Designing a minibinder for a putative addiction module antidote protein

A surface that mixes greasy and acidic side chains poses a double problem: a binder must cover the former without stranding the latter away from water. Such is the largely helical site on this target, a putative addiction module antidote protein from Pseudomonadota. Every structure and binding outcome here is a computational prediction, not a measurement.

The target sequence is: MVKISELKRFDMADHLDSEEAIADYLSMILEEDDPEAFIQALGTVARARSMKEIAEKTGLNRESLYKALSGDSSPRYETIAKVVGALGLKIAIVPQTVH

The starting 87-residue minibinder is: MKSPEEIFEEFFSGELGSEEFLEKLENLSEEQFKELALLFIEFFKKEGYSMEEALLYLFLRLTFNYGPEIGKKFGKKFFRIFKKEWK

Predicted complex (target, then binder):
């Protein structure tokens, strides 16, 4: 039986300082063509990073952000773009071509 | 001990980051990988993680130990199984 004390501890907040890793994760989820999963993933990253910082950078109310990113609502694109920008990222449109 | 159970235990025991661990992970069949994913689902549910938190955790651990290509490759496989099996 594996003891919990032998497991390597992992603090997600320490690893969410990498804008590149966040971009890679969110882009991976977007490839699954599941908009609800993307909103939930965005919310998970924002909560793990710091919802307080995201609210400050976006100018949005903290409770409104929790609601918008819970997966129970359909947030406006403006809200999504602001949160993505607060994470240090940009949304880009690329052609849907077979590679 | 089966290969998926061995890999699950090694993920948490400090073997994560070795080339040997990555080879074991890459050599799993689709059925064996599903077995591994089910072990992670059971573990993360017991620990109180949401599905999305568990997926983010697995992605970050693999990415930081093996780079983003490995993280995405296996992250997608975990995502697809978790969406079907998490309940």
């Amino acid at each position: 039986m594996v003891k919990i004390s032998e497991l390597k501890r992992f603090d997600m907040a320490d690893h969410l300082d990498s804008e590149e890793a966040i971009a890679d994760y969110l882009s991976m989820i977007l490839e699954e063509d599941d908009p609800e999963a993307f909103i939930q993933a965005l919310g998970t990253v924002a909560r793990a990073r710091s919802m307080k910082e995201i609210a400050e950078k976006t100018g949005l109310n903290r409770e409104s952000l929790y609601k918008a990113l819970s997966g129970d609502s359909s947030p406006r694109y403006e809200t999504i773009a602001k949160v993505v920008g607060a994470l240090g990222l940009k949304i880009a449109i690329v052609p849907q071509t077979v590679h | 001990m089966k290969s998926p159970e061995e890999i699950f235990e090694e993920f948490f025991s400090g073997e994560l980051g070795s080339e040997e661990f990555l080879e074991k992970l890459e050599n799993l069949s689709e059925e064996q990988f599903k077995e591994l994913a089910l072990l992670f689902i059971e573990f993360f549910k017991k620990e109180g993680y949401s599905m999305e938190e568990a997926l983010l955790y697995l992605f970050l651990r693999l990415t930081f130990n093996y780079g983003p290509e490995i993280g995405k490759k296996f992250g997608k496989k975990f995502f697809r199984i978790f969406k079907k099996e998490w309940k």

The binder meets the target mainly through its helices 4 and 5. Mutations are always in the binder, and each variant is made from the baseline, the best design so far.

1. K84, in helix 5, has no steady target contact. How does K84->E change binding? It is predicted to leave binding as is, and the baseline stays. The glutamate finds no partner either, which probably explains why reversing the charge matters so little.

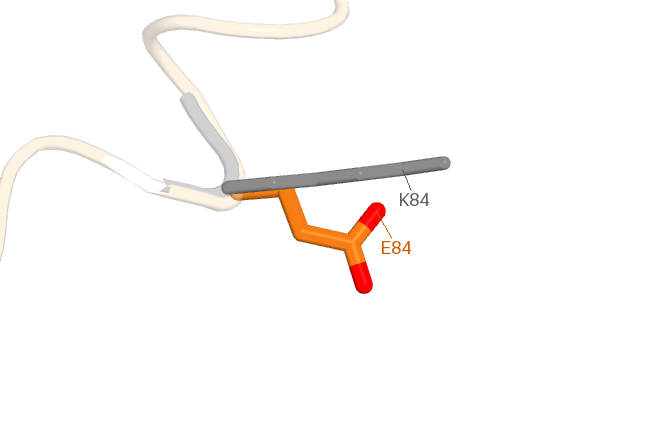
K84->E is shown with no target residue near enough to draw; in the close-ups, old side chains are gray, new ones orange and target residues blue. Each close-up shows one of several predicted models, with close polar atoms joined by dashes; a bond that most other predictions lack is treated as absent in the text.

2. In helix 4, Y57 rests on target M12, and F64 on target H15 and A21. Which binds more tightly, the baseline or a variant with Y57->V and F64->S? Neither: the predictions look equivalent, so the baseline stays. Valine still reaches M12, while serine has no steady contact. Both rings appear dispensable in this setting.

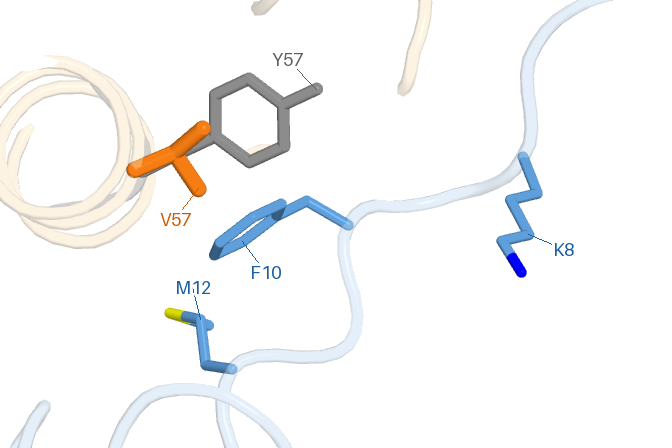
Y57->V is shown with target K8, F10 and M12.

3. Besides Y57 and F64, helix 4 offers L60, which touches target M12 and L16, while G75 in helix 5 grazes target M28. Is a variant with Y57->E, L60->V, F64->W and G75->W better, worse or the same? Far worse, by prediction, and it is dropped. E57 only brushes M12, V60 meets target F10, M12 and H15, and W64 keeps H15. W75 presses on target Y25, M28 and I29, while binder F79 loses target A37 and binder R80 loses target E32. Bulk replacing glycine may dislodge helix 5, though no mutation is isolated.

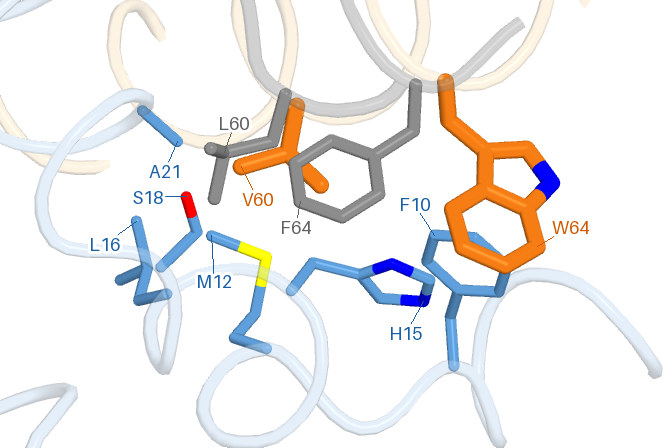
L60->V and F64->W are shown with target F10, M12, H15, L16, S18 and A21.

4. R61, in helix 4, has no steady target contact. Does R61->K favour binding or disfavour it? Neither, the prediction suggests, and arginine stays. Lysine forms a salt bridge with target D11, but an exposed ion pair competes with water and may add little.

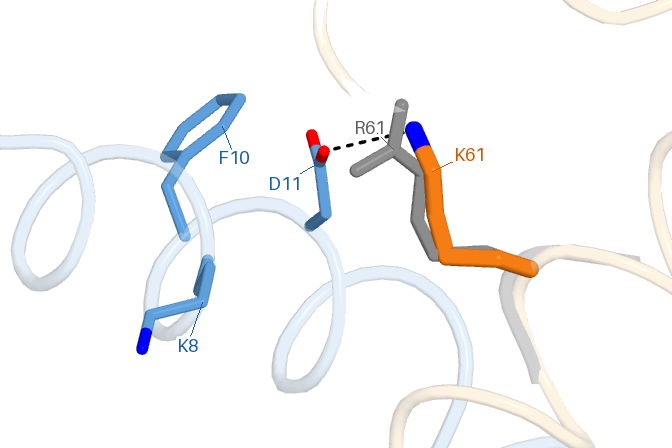
R61->K is shown with target K8, F10 and D11.

5. F59 in helix 4 lies against target D24, Y25 and M28, and F79 in helix 5 against target I29, E32 and A37. What do F59->I and F79->Y do to binding? They sharply erode predicted binding and are discarded. I59 loses D24, and Y79 gains M28 but loses A37. Isoleucine lacks a flat ring and tyrosine adds a polar tip, so either could spoil a close fit.

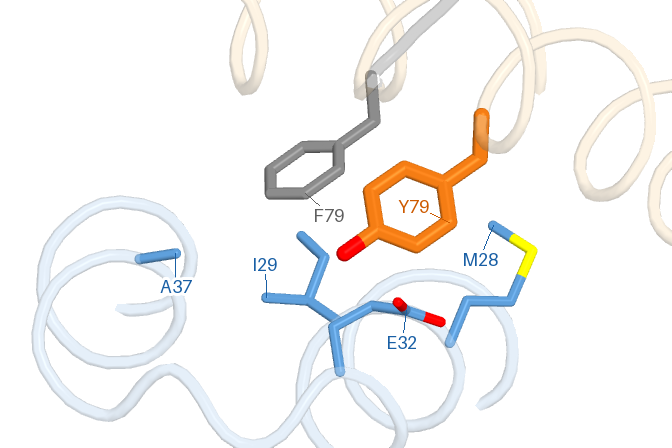
F79->Y is shown with target M28, I29, E32 and A37.

6. L60 sits against target M12 and L16. Does the L60->M variant or the baseline bind more tightly? They look equivalent in the model, so leucine remains. Methionine reaches target H15, A21 and I22 instead, apparently trading one largely nonpolar patch for another.

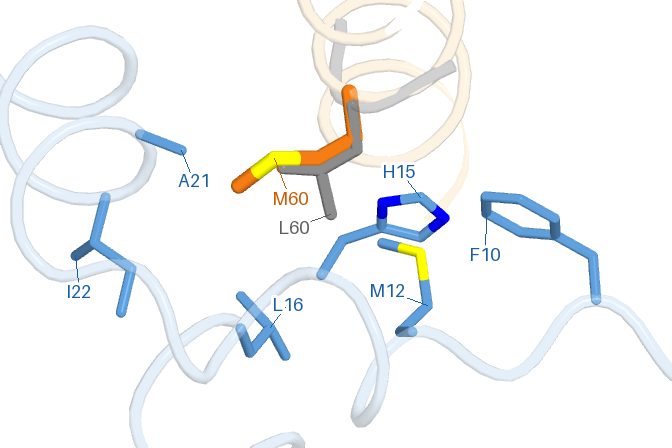
L60->M is shown with target F10, M12, H15, L16, A21 and I22.

7. L56, in helix 4, touches target M12, Y25 and V45, and R80, in helix 5, forms a salt bridge with target E32. F59 and F64 sit as before. How does a variant with L56->I, F59->Y, F64->N and R80->K rank? It is predicted to be far worse and is set aside. I56 gives up V45 for target L16 and T44, Y59 keeps the old ring's neighbours, N64 hydrogen-bonds to target H15, and K80 loses the salt bridge. Since serine is tolerated at 64, the other mutations are likelier causes.

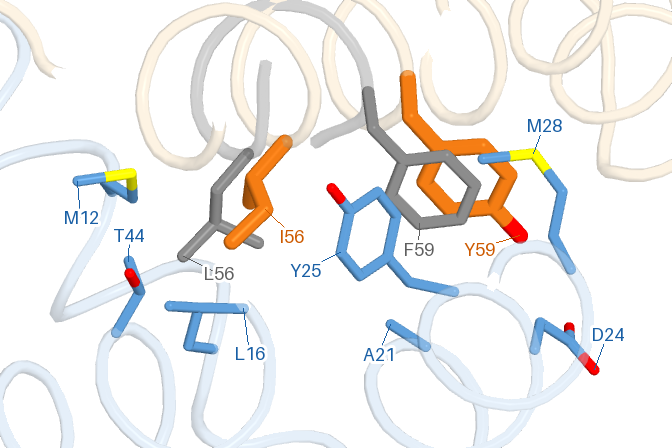
L56->I and F59->Y are shown with target M12, L16, A21, D24, Y25, M28 and T44.

8. E47 in helix 3 just brushes target I4, as P68 in helix 5 does target D24. Do E47->V and P68->R favour binding? They have no clear predicted effect, and the baseline holds. V47 makes no steady contact, while R68 forms a salt bridge with D24. Binder K72 already pairs with that aspartate, so another positive charge may be redundant.

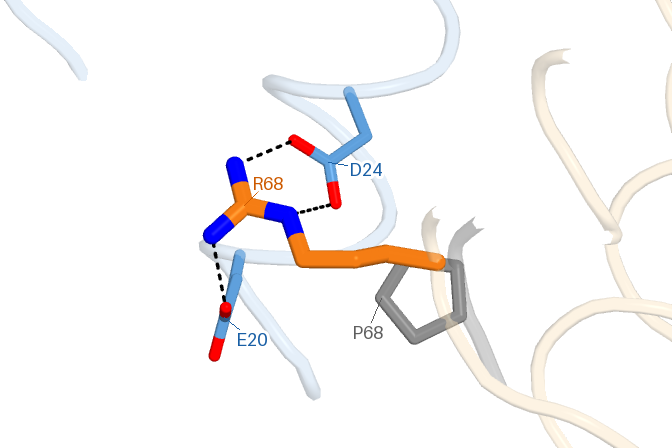
P68->R is shown with target E20 and D24.

9. L56 nestles among target M12, Y25 and V45. How does L56->W alone change binding? It erodes predicted binding, so leucine stays. Tryptophan keeps Y25 and V45 and reaches target T44 and A48, but loses M12. The large ring probably cannot settle where leucine fits.

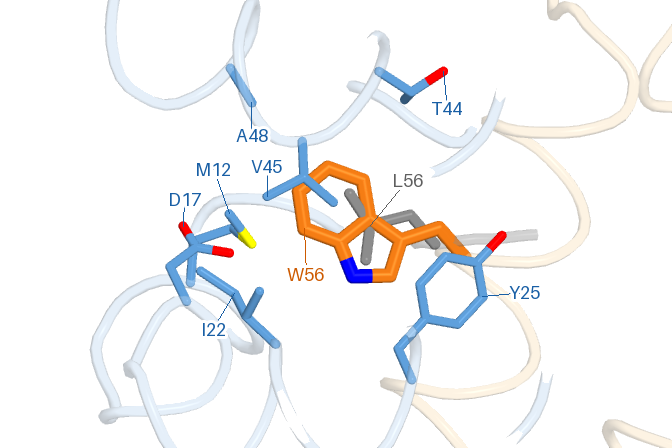
L56->W is shown with target M12, D17, I22, Y25, T44, V45 and A48.

10. E52, in helix 4, lies against target Q40 and T44. Which binds more tightly, the E52->Y variant or the baseline? The variant is predicted to, and it becomes the new baseline. Tyrosine keeps both neighbours, adds target A37 and A41, and makes a backbone hydrogen bond with target Y25. A ring with a polar tip likely suits this uncharged patch better than a carboxylate, which is costly to bury.

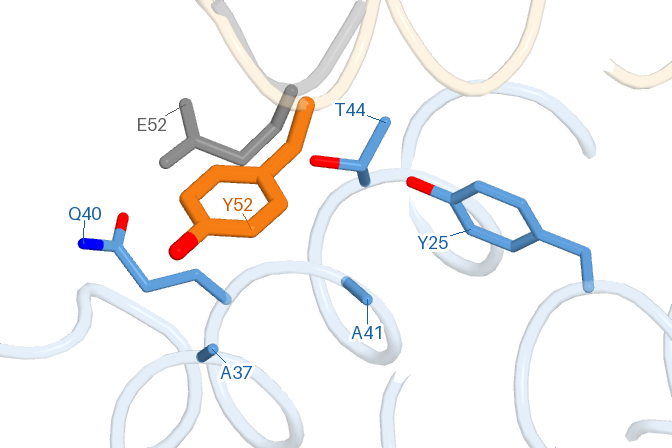
E52->Y is shown with target Y25, A37, Q40, A41 and T44.

11. E47 makes only glancing contact with target I4. Is E47->D better, worse or the same? About the same, by prediction, so glutamate is kept. Aspartate merely grazes target V2, and the position seems too peripheral for its length to matter.

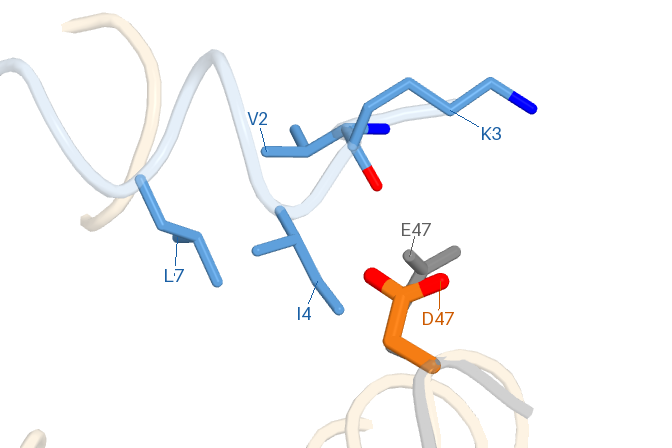
E47->D is shown with target V2, K3, I4 and L7.

12. E53, in helix 4, now touches target T44 and pairs with target R9. F64 rests on target H15 and A21, K72 pairs with target D24, and G75 skims target M28. Do E53->D, F64->Q, K72->N and G75->F favour binding or disfavour it? The prediction strongly disfavours them, and none is kept. D53 and N72 lose their salt bridges, Q64 hydrogen-bonds to H15, and F75 meets target Y25 and M28. As in variant 3, a ring at 75 coincides with binder F79 leaving target A37. Crowding is plausible, but the lost charge pairs may also count.

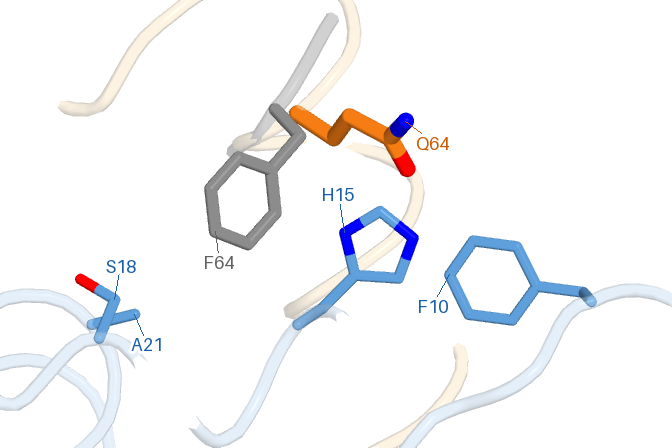
F64->Q is shown with target F10, H15, S18 and A21.

13. F43, in helix 3, touches target L7, while S13 in a loop and L58 and N65 in helix 4 have no steady target contact. How do S13->A, F43->Y, L58->I and N65->S change binding? They boost predicted binding, and all enter the baseline. Y43 lies on target I4, and the other new residues remain out of contact. Elsewhere, binder F8 gains I4 and binder L60 gains target F10. The binder may sit a little differently, but the contacts single out no cause.

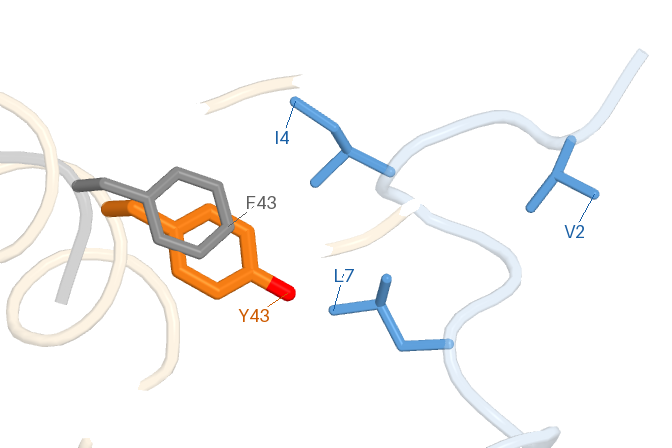
F43->Y is shown with target V2, I4 and L7.

14. K24, in helix 2, has no steady target contact, and E53 rests on target T44. Does the baseline bind more tightly, or a variant with K24->N and E53->R? The variant does, in the model, and it takes over as the baseline. N24 stays out of contact, while R53 lies against target M12. Arginine's long hydrocarbon stem may help cover the methionine, although a contribution from N24 cannot be excluded.

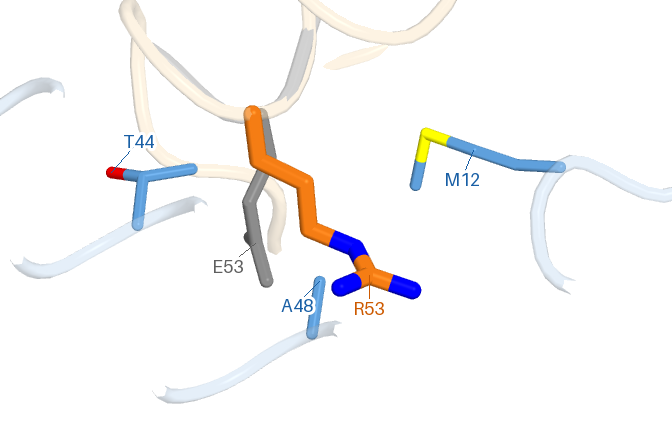
E53->R is shown with target M12, T44 and A48.

15. F59 still lies against target D24, Y25 and M28, and R61 now touches target F10. Is a variant with F59->Y and R61->K better, worse or the same? It is predicted to be worse, and the baseline stands. Both residues keep their neighbours, so the contacts do not explain the loss. Because R61->K is neutral on the starting design, a poorly accommodated hydroxyl at 59 is the likelier cause, though the surroundings of 61 have since changed.

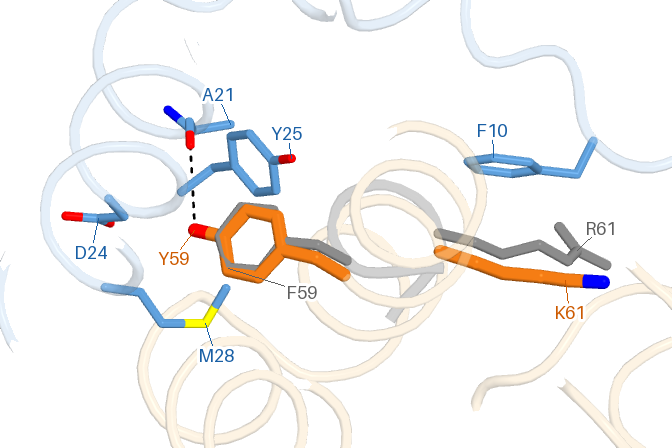
F59->Y and R61->K are shown with target F10, A21, D24, Y25 and M28.

16. E15, in a loop, has no steady target contact. F59 sits as before, L60 touches target M12, and F79 meets target I29, E32 and A37. Do E15->K, F59->Y, L60->M and F79->H favour binding? They strongly disfavour predicted binding and are left behind. K15 finds no partner, Y59 keeps its neighbours, M60 extends to target H15, A21 and I22, and H79 loses A37. Binder R53 and L56 also slip off M12. With methionine tolerated at 60 earlier, suspicion falls on the more polar rings at 59 and 79.

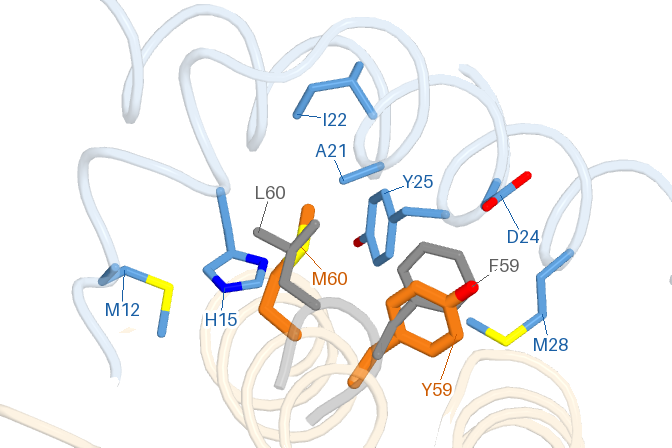
L60->M and F59->Y are shown with target M12, H15, A21, I22, D24, Y25 and M28.

The best design overall is variant 14, which carries S13->A, K24->N, F43->Y, E52->Y, E53->R, L58->I and N65->S. It is predicted to bind far better than the starting design, and its interface is modelled with confidence.

Its sequence is: MKSPEEIFEEFFAGELGSEEFLENLENLSEEQFKELALLFIEYFKKEGYSMYRALLYIFLRLTFSYGPEIGKKFGKKFFRIFKKEWK

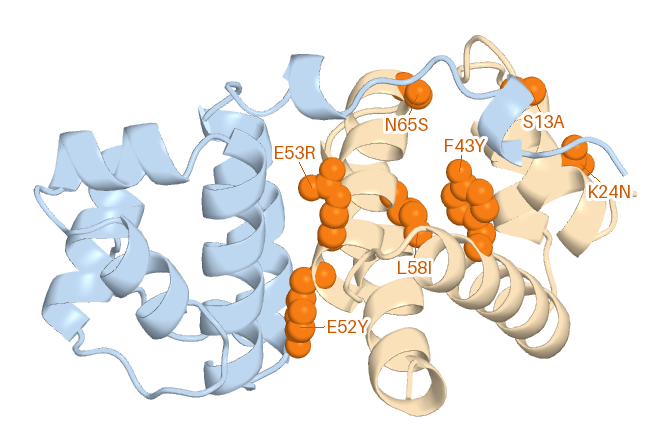
The final complex is shown with the target in pale blue, the binder in pale orange and side chains that differ from the start as orange spheres.

So what does this target want? The predictions favour a closely fitted, mostly nonpolar face on binder helix 4. Tyrosine at 52, against target A37, Q40, A41 and T44, is the only gain traced to a single mutation. Leucine at 56 suits target M12 and Y25, and arginine at 53 may help cover M12. Plain phenylalanine is favoured at 59, against target Y25 and M28, and at 79 in helix 5, against target I29 and A37, although neither position is varied alone. Along helix 5, the best design keeps the positive charges of K72, K76, R80 and K83 opposite target D24, E31, E32 and D34, respectively.

Binder positions 47, 57, 60, 64 and 84 tolerate some change, and extra salt bridges from 61 or 68 bring no predicted gain. The predictions argue against tryptophan at 56. Less directly, since these mutations come in groups, they also argue against large rings in place of G75, more polar rings at 59 or 79, and giving up the salt bridges of helix 5.